User: Here is the target, a VOC domain-containing protein from Chlamydomonas: MLDHLTIHVSNLEASKAWYGAALKPLGVRIIKEVPEGKACGFGSTFPSFWIAESCLLGGGAAGGGAGGGGGDGRRQAHFAFQAPSRAKVREFYAAALAAGGQGNGAPGFRPQYHPMYYGAFALDPDGYNVEAVKHMPEGLAEWFGLVVRMLRAALQQLLAAVPGLAPLLAPVVKQEPAAAAAAEPEAAKPPKGSGKAD

And here is the starting antibody Fv: VH: DVQLKQSGPGLVQPSQSLSITCTVSGFSLTSYNVHWVRQSPGKGLEWLGVIWSNGRTRYNAAFISRLTISKDNSKSQVFFKMNSLQANDTGIYYCGRNDPQVGIDYWGQGTSVTVSS VL: DIQMTQTTSSLSASLGDRVTISCRASQDIAELINWYQQKPDGTVKLLIYYTDKLLSGVPSRFSGSGSGTDYSLTISNLEQEDIATYFCQQLLSNLWTFGGGTKLEIK

Folding the sequences together gives this model.
């Protein structure tokens, strides 16, 4: 299990402002500041997510700091924060954009990962792909629906083991996943280069 | 406690520049963003741009060639300047404080601008 | 660009009525919608953010609802001070856009 993470940013104050706004709906706030190291630790109880300023990262798109020259001038990393609800995933996204970030996947279901996967993606000031995600069902009705789907799948497995019953396993036509129209997670694909926020 | 007070001329000649100063109190410009929104008879409410707490700006693309937003944190003032005004720029111009958690939670009183022909 | 449409530009109601103001987005906005009140003197206040959250100090007779593309603002028990124009605003994109407004008048 990951204990903590540190990312390197080009401007601590800019990133501190952005993460402070974006992560607040998730219950993640500044816990500790280390002025001499130009670092700031975020968390709920303990500082588990750190940002640290590096002058070498400020070489810009063409400078290619660490890693021998990033192609589009942005950091290629993806990480996600757990959200307590789908509403908080949406609030993360709105706050991230309001704080000057760039959208990288609007809030929505992504059933291609699993049926209740609900996520949103935003690029931070350095181009890191930051996600908020909710995995678990919300409320009794959704938990009941999940149990029913699991029981149906188990029945279909059982019926598939009896040759004369296989025709009874016609697929149930589900509503088209509306969340599948939302943008895919951008975990491996770098965003466009940074620059003016226009 | 939180207030945004706007000043600036109300009558502007065509092709002239509009300058509005938004003086804020009850909060720091290093902690909150300031947005500009106008209201016109033909287009209703239009977002014009933002200056973030760190001093960066973003503009509505329709206005980027003639709009400049700046600020002086020590004076608690945000400055709005738009060049080359025409008759369809007539309207009420607002500055507003942005809390990223909610939206534009406090608005200035508005500056009524008339571009006379 | 995301267009926000308030098809009702003017609405008349009696004191004590339940009033509903509608707003439709040109695409799913993931419940990222705010509601503003503009008084006749031009003063503007935020009432509701993120669909249904009341800003502190806003009377509880105001409520918001909706999902996808369809949203509404409801005033239960209309009062004289509620005479105003009401605007919706989406927060899904970097280009914030507003509805055309619904002017509420007392019969």

Where do they meet?

Advisor: Mainly on alanine-rich helical surfaces of the target, one stretch including A21, K24 and P25, the other running from K88 to A99, with nearby loop residues such as G100 and P107. The heavy chain (HC) meets the first stretch and the end of the second, while the light chain (LC) lies along R90 to L97.

Antibody residues here carry HC or LC and are numbered sequentially along each chain; unprefixed residues are the target's. Every structure and binding outcome is computed, and none is measured.

User: The first round is HC Q101K. Is binding to the target diminished in that variant?

Advisor: Yes, predicted binding is greatly diminished compared with the starting design, our baseline. HC Q101, in CDR-H3, hydrogen-bonds to the backbone of A21 and rests against K24 and P25. The lysine variant has no reliable modelled pose, so its contacts are unknown. Plausibly it gives up the amide's hydrogen bond while bringing a positive charge close to K24.

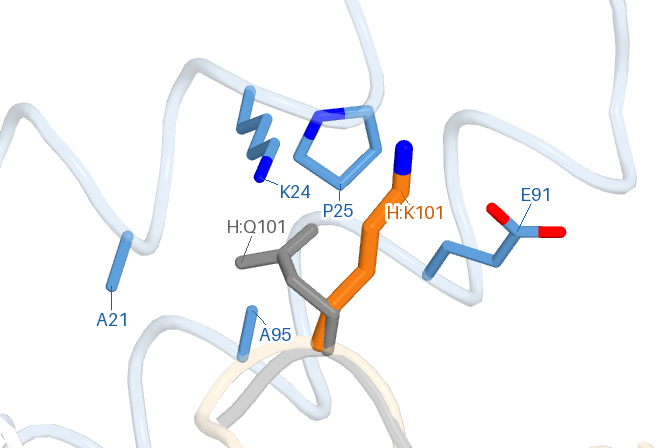
HC Q101K laid onto the baseline's pose near A21, K24 and P25, with the old side chain gray, the new one orange and target residues blue. The close-ups each come from a single predicted structure, whose polar contacts are dashed; some don't hold up in repeat predictions, and the text doesn't count them.

User: Does LC Y50Q do anything to binding at all?

Advisor: Yes, it sharply weakens predicted binding. LC Y50, in CDR-L2, lies against E91 and A94, and with glutamine the complex cannot be placed confidently. An aromatic ring offers a broad face to a helix's small side chains, which a flexible amide probably cannot replace.

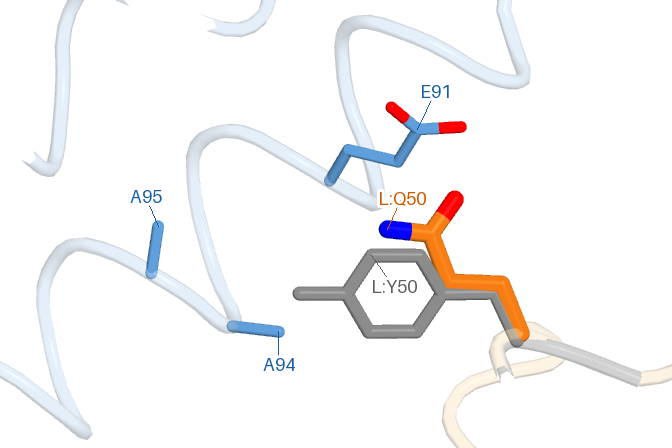
LC Y50Q overlaid on the baseline's pose, with E91, A94 and A95.

User: Does the HC N98K variant still hold onto the target as well as before?

Advisor: No, it is predicted to hold on far less well. HC N98, in CDR-H3, only grazes the target's A98, yet lysine leaves no trustworthy pose. A long, charged side chain may simply have no room there.

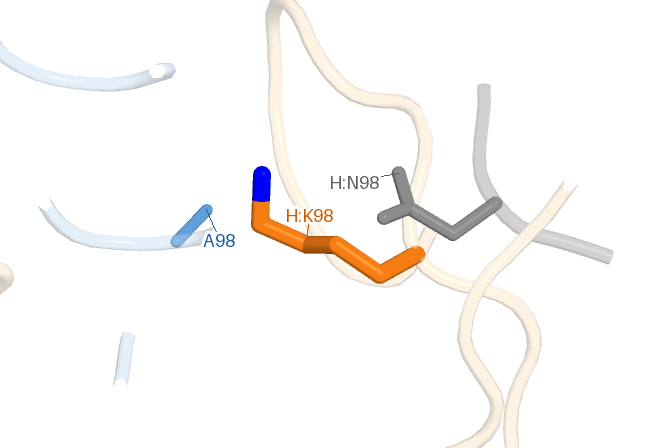
HC N98K beside the target's A98.

User: Is LC Y50K tolerated without loss of affinity?

Advisor: No, much of the predicted affinity is lost, and again no dependable pose emerges. Lysine could in principle pair with E91, but both replacements remove the ring that covers E91 and A94. That suggests the packing matters more here than an opposite charge.

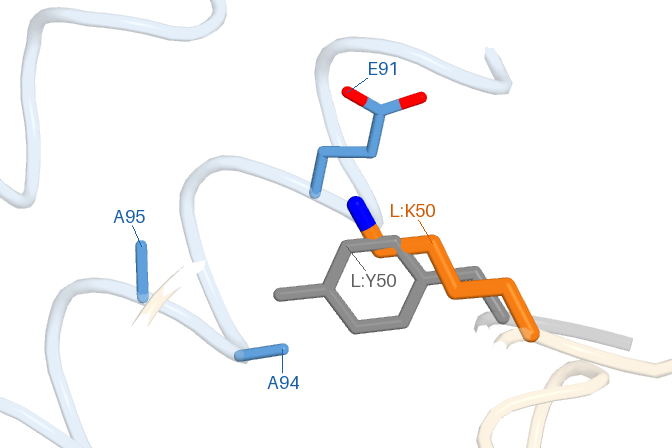
LC Y50K with E91, A94 and A95.

User: Is binding diminished in the HC N98D variant?

Advisor: No, it is predicted to be enhanced, and this becomes the baseline. Aspartate is about the size of asparagine and, like it, hardly reaches A98. The new contact appears elsewhere, with LC W96 in CDR-L3 settling against L97. The mutation may adjust how the neighboring loops sit, though its own contacts don't explain the gain.

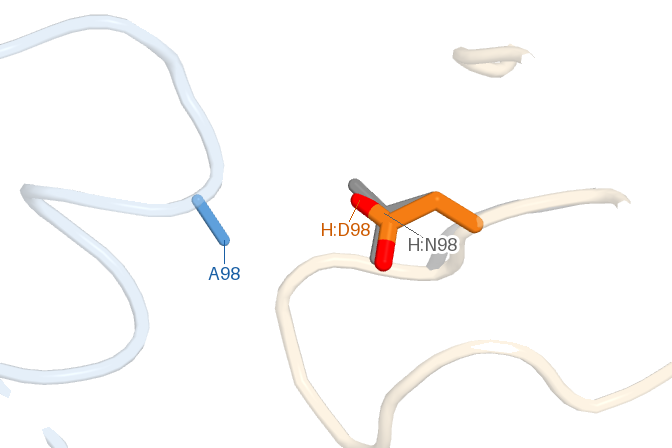
HC N98D beside the target's A98.

User: With HC D98 in place, does LC N94E do anything to binding?

Advisor: Yes, it weakens it in the prediction. In the baseline, LC N94 of CDR-L3 just brushes L97. Glutamate reaches further, lying against L97 and Q102 and hydrogen-bonding to the backbone of G103, but LC W96 loses its contact with L97. The added contacts apparently don't make up for that hydrophobic packing.

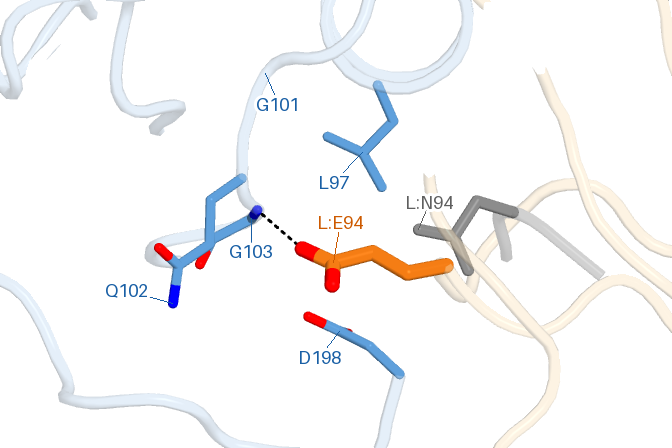
LC N94E with L97, Q102 and G103.

User: Does the LC L91R variant hold on as well as the baseline?

Advisor: No, its modelled hold is far weaker. LC L91, also in CDR-L3, lightly touches A94 and L97, while arginine skims A94 and A98. The surroundings shift too: LC W96 moves from L97 to A98, and HC P100 picks up A95. A long, charged residue seems to unsettle the fit along this nonpolar patch.

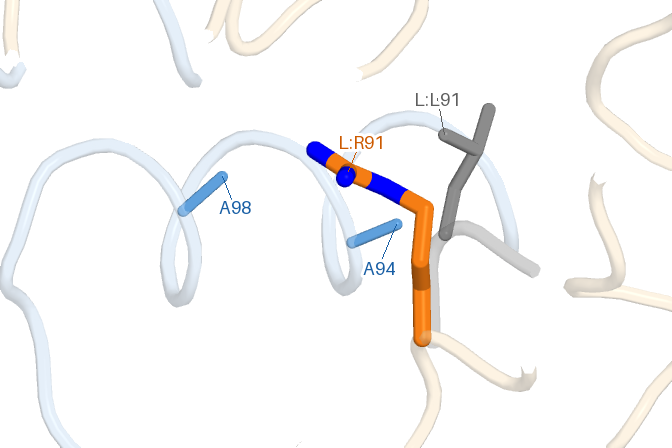
LC L91R with A94 and A98.

User: Is LC E31S tolerated without loss of affinity?

Advisor: Yes, predicted affinity is about unchanged, so the baseline keeps its glutamate. LC E31, in CDR-L1, lies against R90 and forms a salt bridge with it, whereas serine makes only glancing contact. The bridge seems to add little, as is common when water competes for both charges.

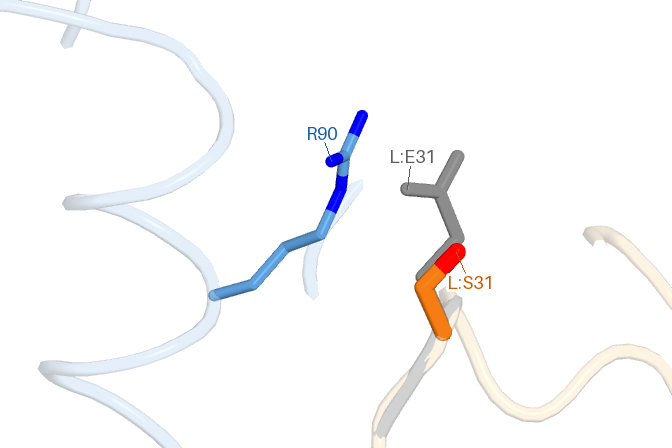
LC E31S beside R90.

User: Is binding diminished by HC D98E?

Advisor: Yes, predicted binding falls steeply. Glutamate keeps the charge but is one methylene longer. It presses against A98, which aspartate only grazes, and LC W96 comes off L97. Taken with the lysine result, this suggests the position needs a short side chain, and that negative charge alone is not enough.

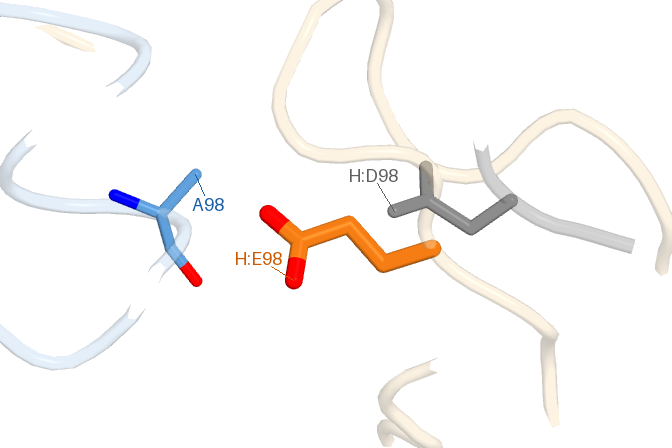
HC D98E beside the target's A98.

User: Does LC L92W do anything to binding?

Advisor: Yes, it weakens the computed binding. LC L92, in CDR-L3, sits against Y93 on the helix. Tryptophan leaves Y93 and meets the loop residues A106 and P107 instead. The bigger ring probably cannot occupy the leucine's spot, and the loop appears to be a poorer partner.

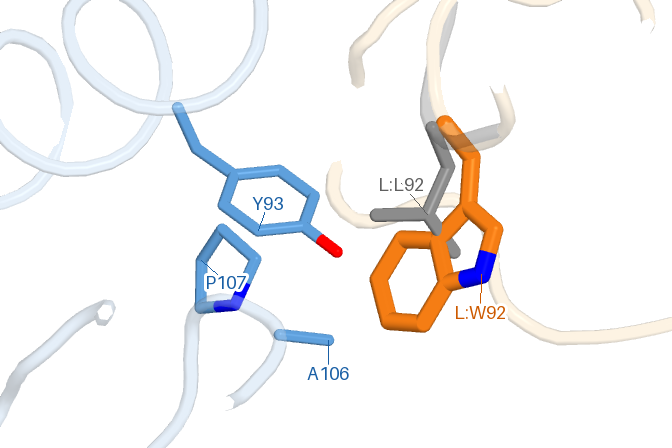
LC L92W with Y93, A106 and P107.

User: Does the HC P100L variant still hold on as well?

Advisor: No, it is expected to hold on less well. In the baseline, HC P100 of CDR-H3 touches A21 and A98, bridging the two helical stretches. Leucine keeps both and adds A99, and LC N94 closes on L97, but LC W96 loses L97. That exchange may be the cost, along with losing the proline's stiffening of the loop.

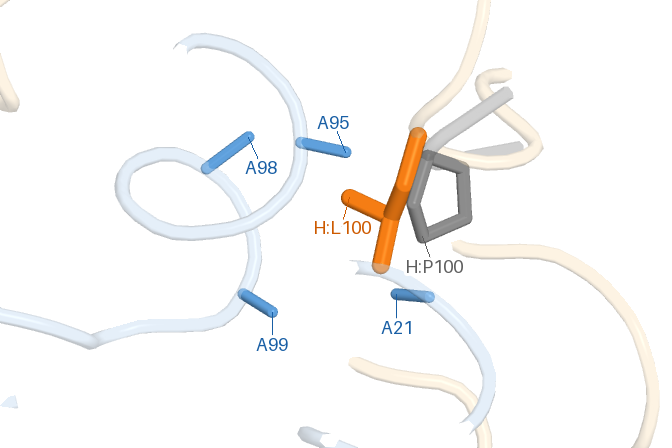
HC P100L with A21, A98 and A99.

User: Is LC L91W tolerated without loss of affinity?

Advisor: No, the predicted loss is large. Leucine's light contacts with A94 and L97 give way to a complex with no reliable pose. Tryptophan is hydrophobic too, so its bulk is the likely problem.

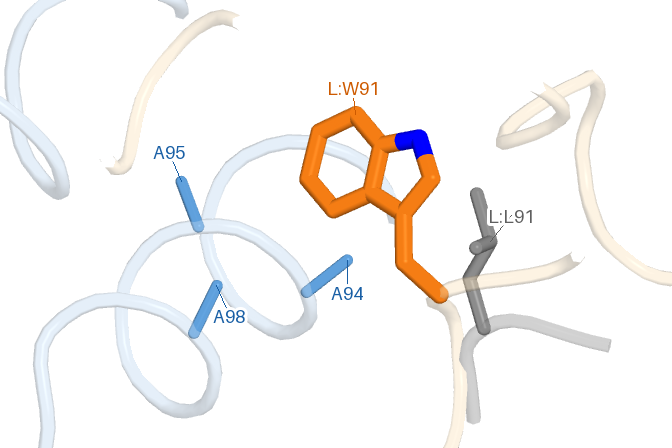
LC L91W with A94, A95 and A98.

User: And is binding diminished in the LC L91D variant?

Advisor: Yes, severely in the prediction, with no credible pose to inspect. Aspartate is small but would put a charge beside nonpolar A94 and L97. Together, the arginine, tryptophan and aspartate results suggest this position needs both moderate size and hydrophobicity, even though leucine touches the target so lightly.

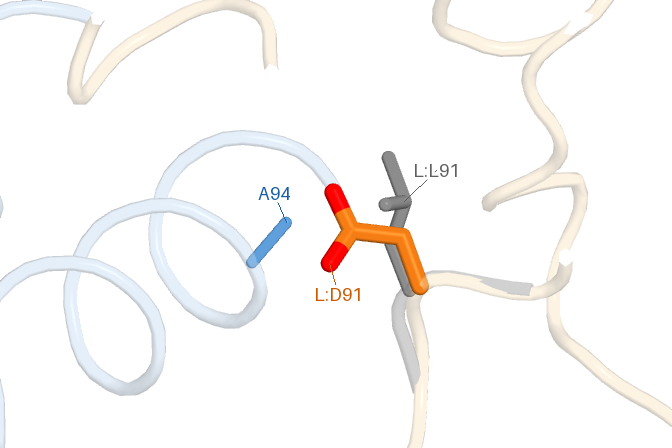
LC L91D superimposed on the baseline's pose beside A94.

User: Does HC Q101N do anything to binding?

Advisor: Yes, it strengthens predicted binding and becomes the baseline. Asparagine keeps glutamine's hydrogen bond to the backbone of A21 and its contact with K24, and now also nestles against A21. Elsewhere, HC R56 in CDR-H2 gains a hydrogen bond to the backbone of G100. The shorter amide may let the heavy chain sit closer, while avoiding the charge that lysine brings.

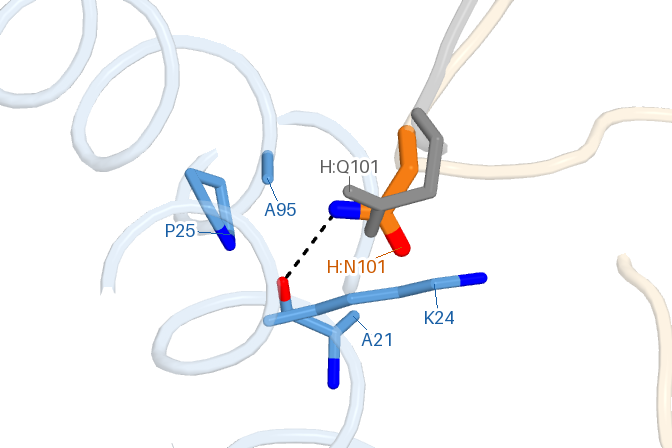
HC Q101N with A21, K24 and P25.

User: Which design comes out best overall?

Advisor: The one carrying HC N98D and HC Q101N. It has a confidently modelled interface and is predicted to bind far better than the starting design.

Its sequence is: VH: DVQLKQSGPGLVQPSQSLSITCTVSGFSLTSYNVHWVRQSPGKGLEWLGVIWSNGRTRYNAAFISRLTISKDNSKSQVFFKMNSLQANDTGIYYCGRDDPNVGIDYWGQGTSVTVSS VL: DIQMTQTTSSLSASLGDRVTISCRASQDIAELINWYQQKPDGTVKLLIYYTDKLLSGVPSRFSGSGSGTDYSLTISNLEQEDIATYFCQQLLSNLWTFGGGTKLEIK

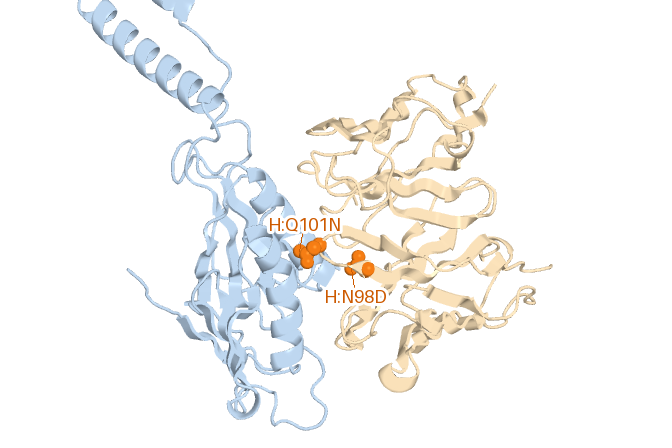
The whole final complex, with the target pale blue, the antibody pale orange and the side chains that differ from the start as orange spheres.

User: So what does this target want from a binder?

Advisor: The predictions favor a close fit to its alanine-rich helices. On the light chain, that means an aromatic ring at LC 50 over E91 and A94, and medium-sized hydrophobic residues at LC 91 and LC 92, near L97 and Y93. They also favor keeping LC W96 against L97, a contact lost in several weaker variants, though never tested by mutating the tryptophan itself.

In CDR-H3 they favor a short aspartate at HC 98, proline at HC 100, and a short amide at HC 101 that hydrogen-bonds to the backbone of A21. HC W52 and HC R56 add hydrogen bonds to the backbone of A98 and G100, and HC R58 and LC K53 pair with D198 and E91, but their individual importance is untested. The salt bridge from LC E31 to R90 looks dispensable.

The predictions argue against long side chains at HC 98, lysine at HC 101, losing the ring at LC 50, charge or bulk at LC 91, and larger residues at LC 92, LC 94 or HC 100 that gain new contacts at the expense of existing packing on Y93 or L97.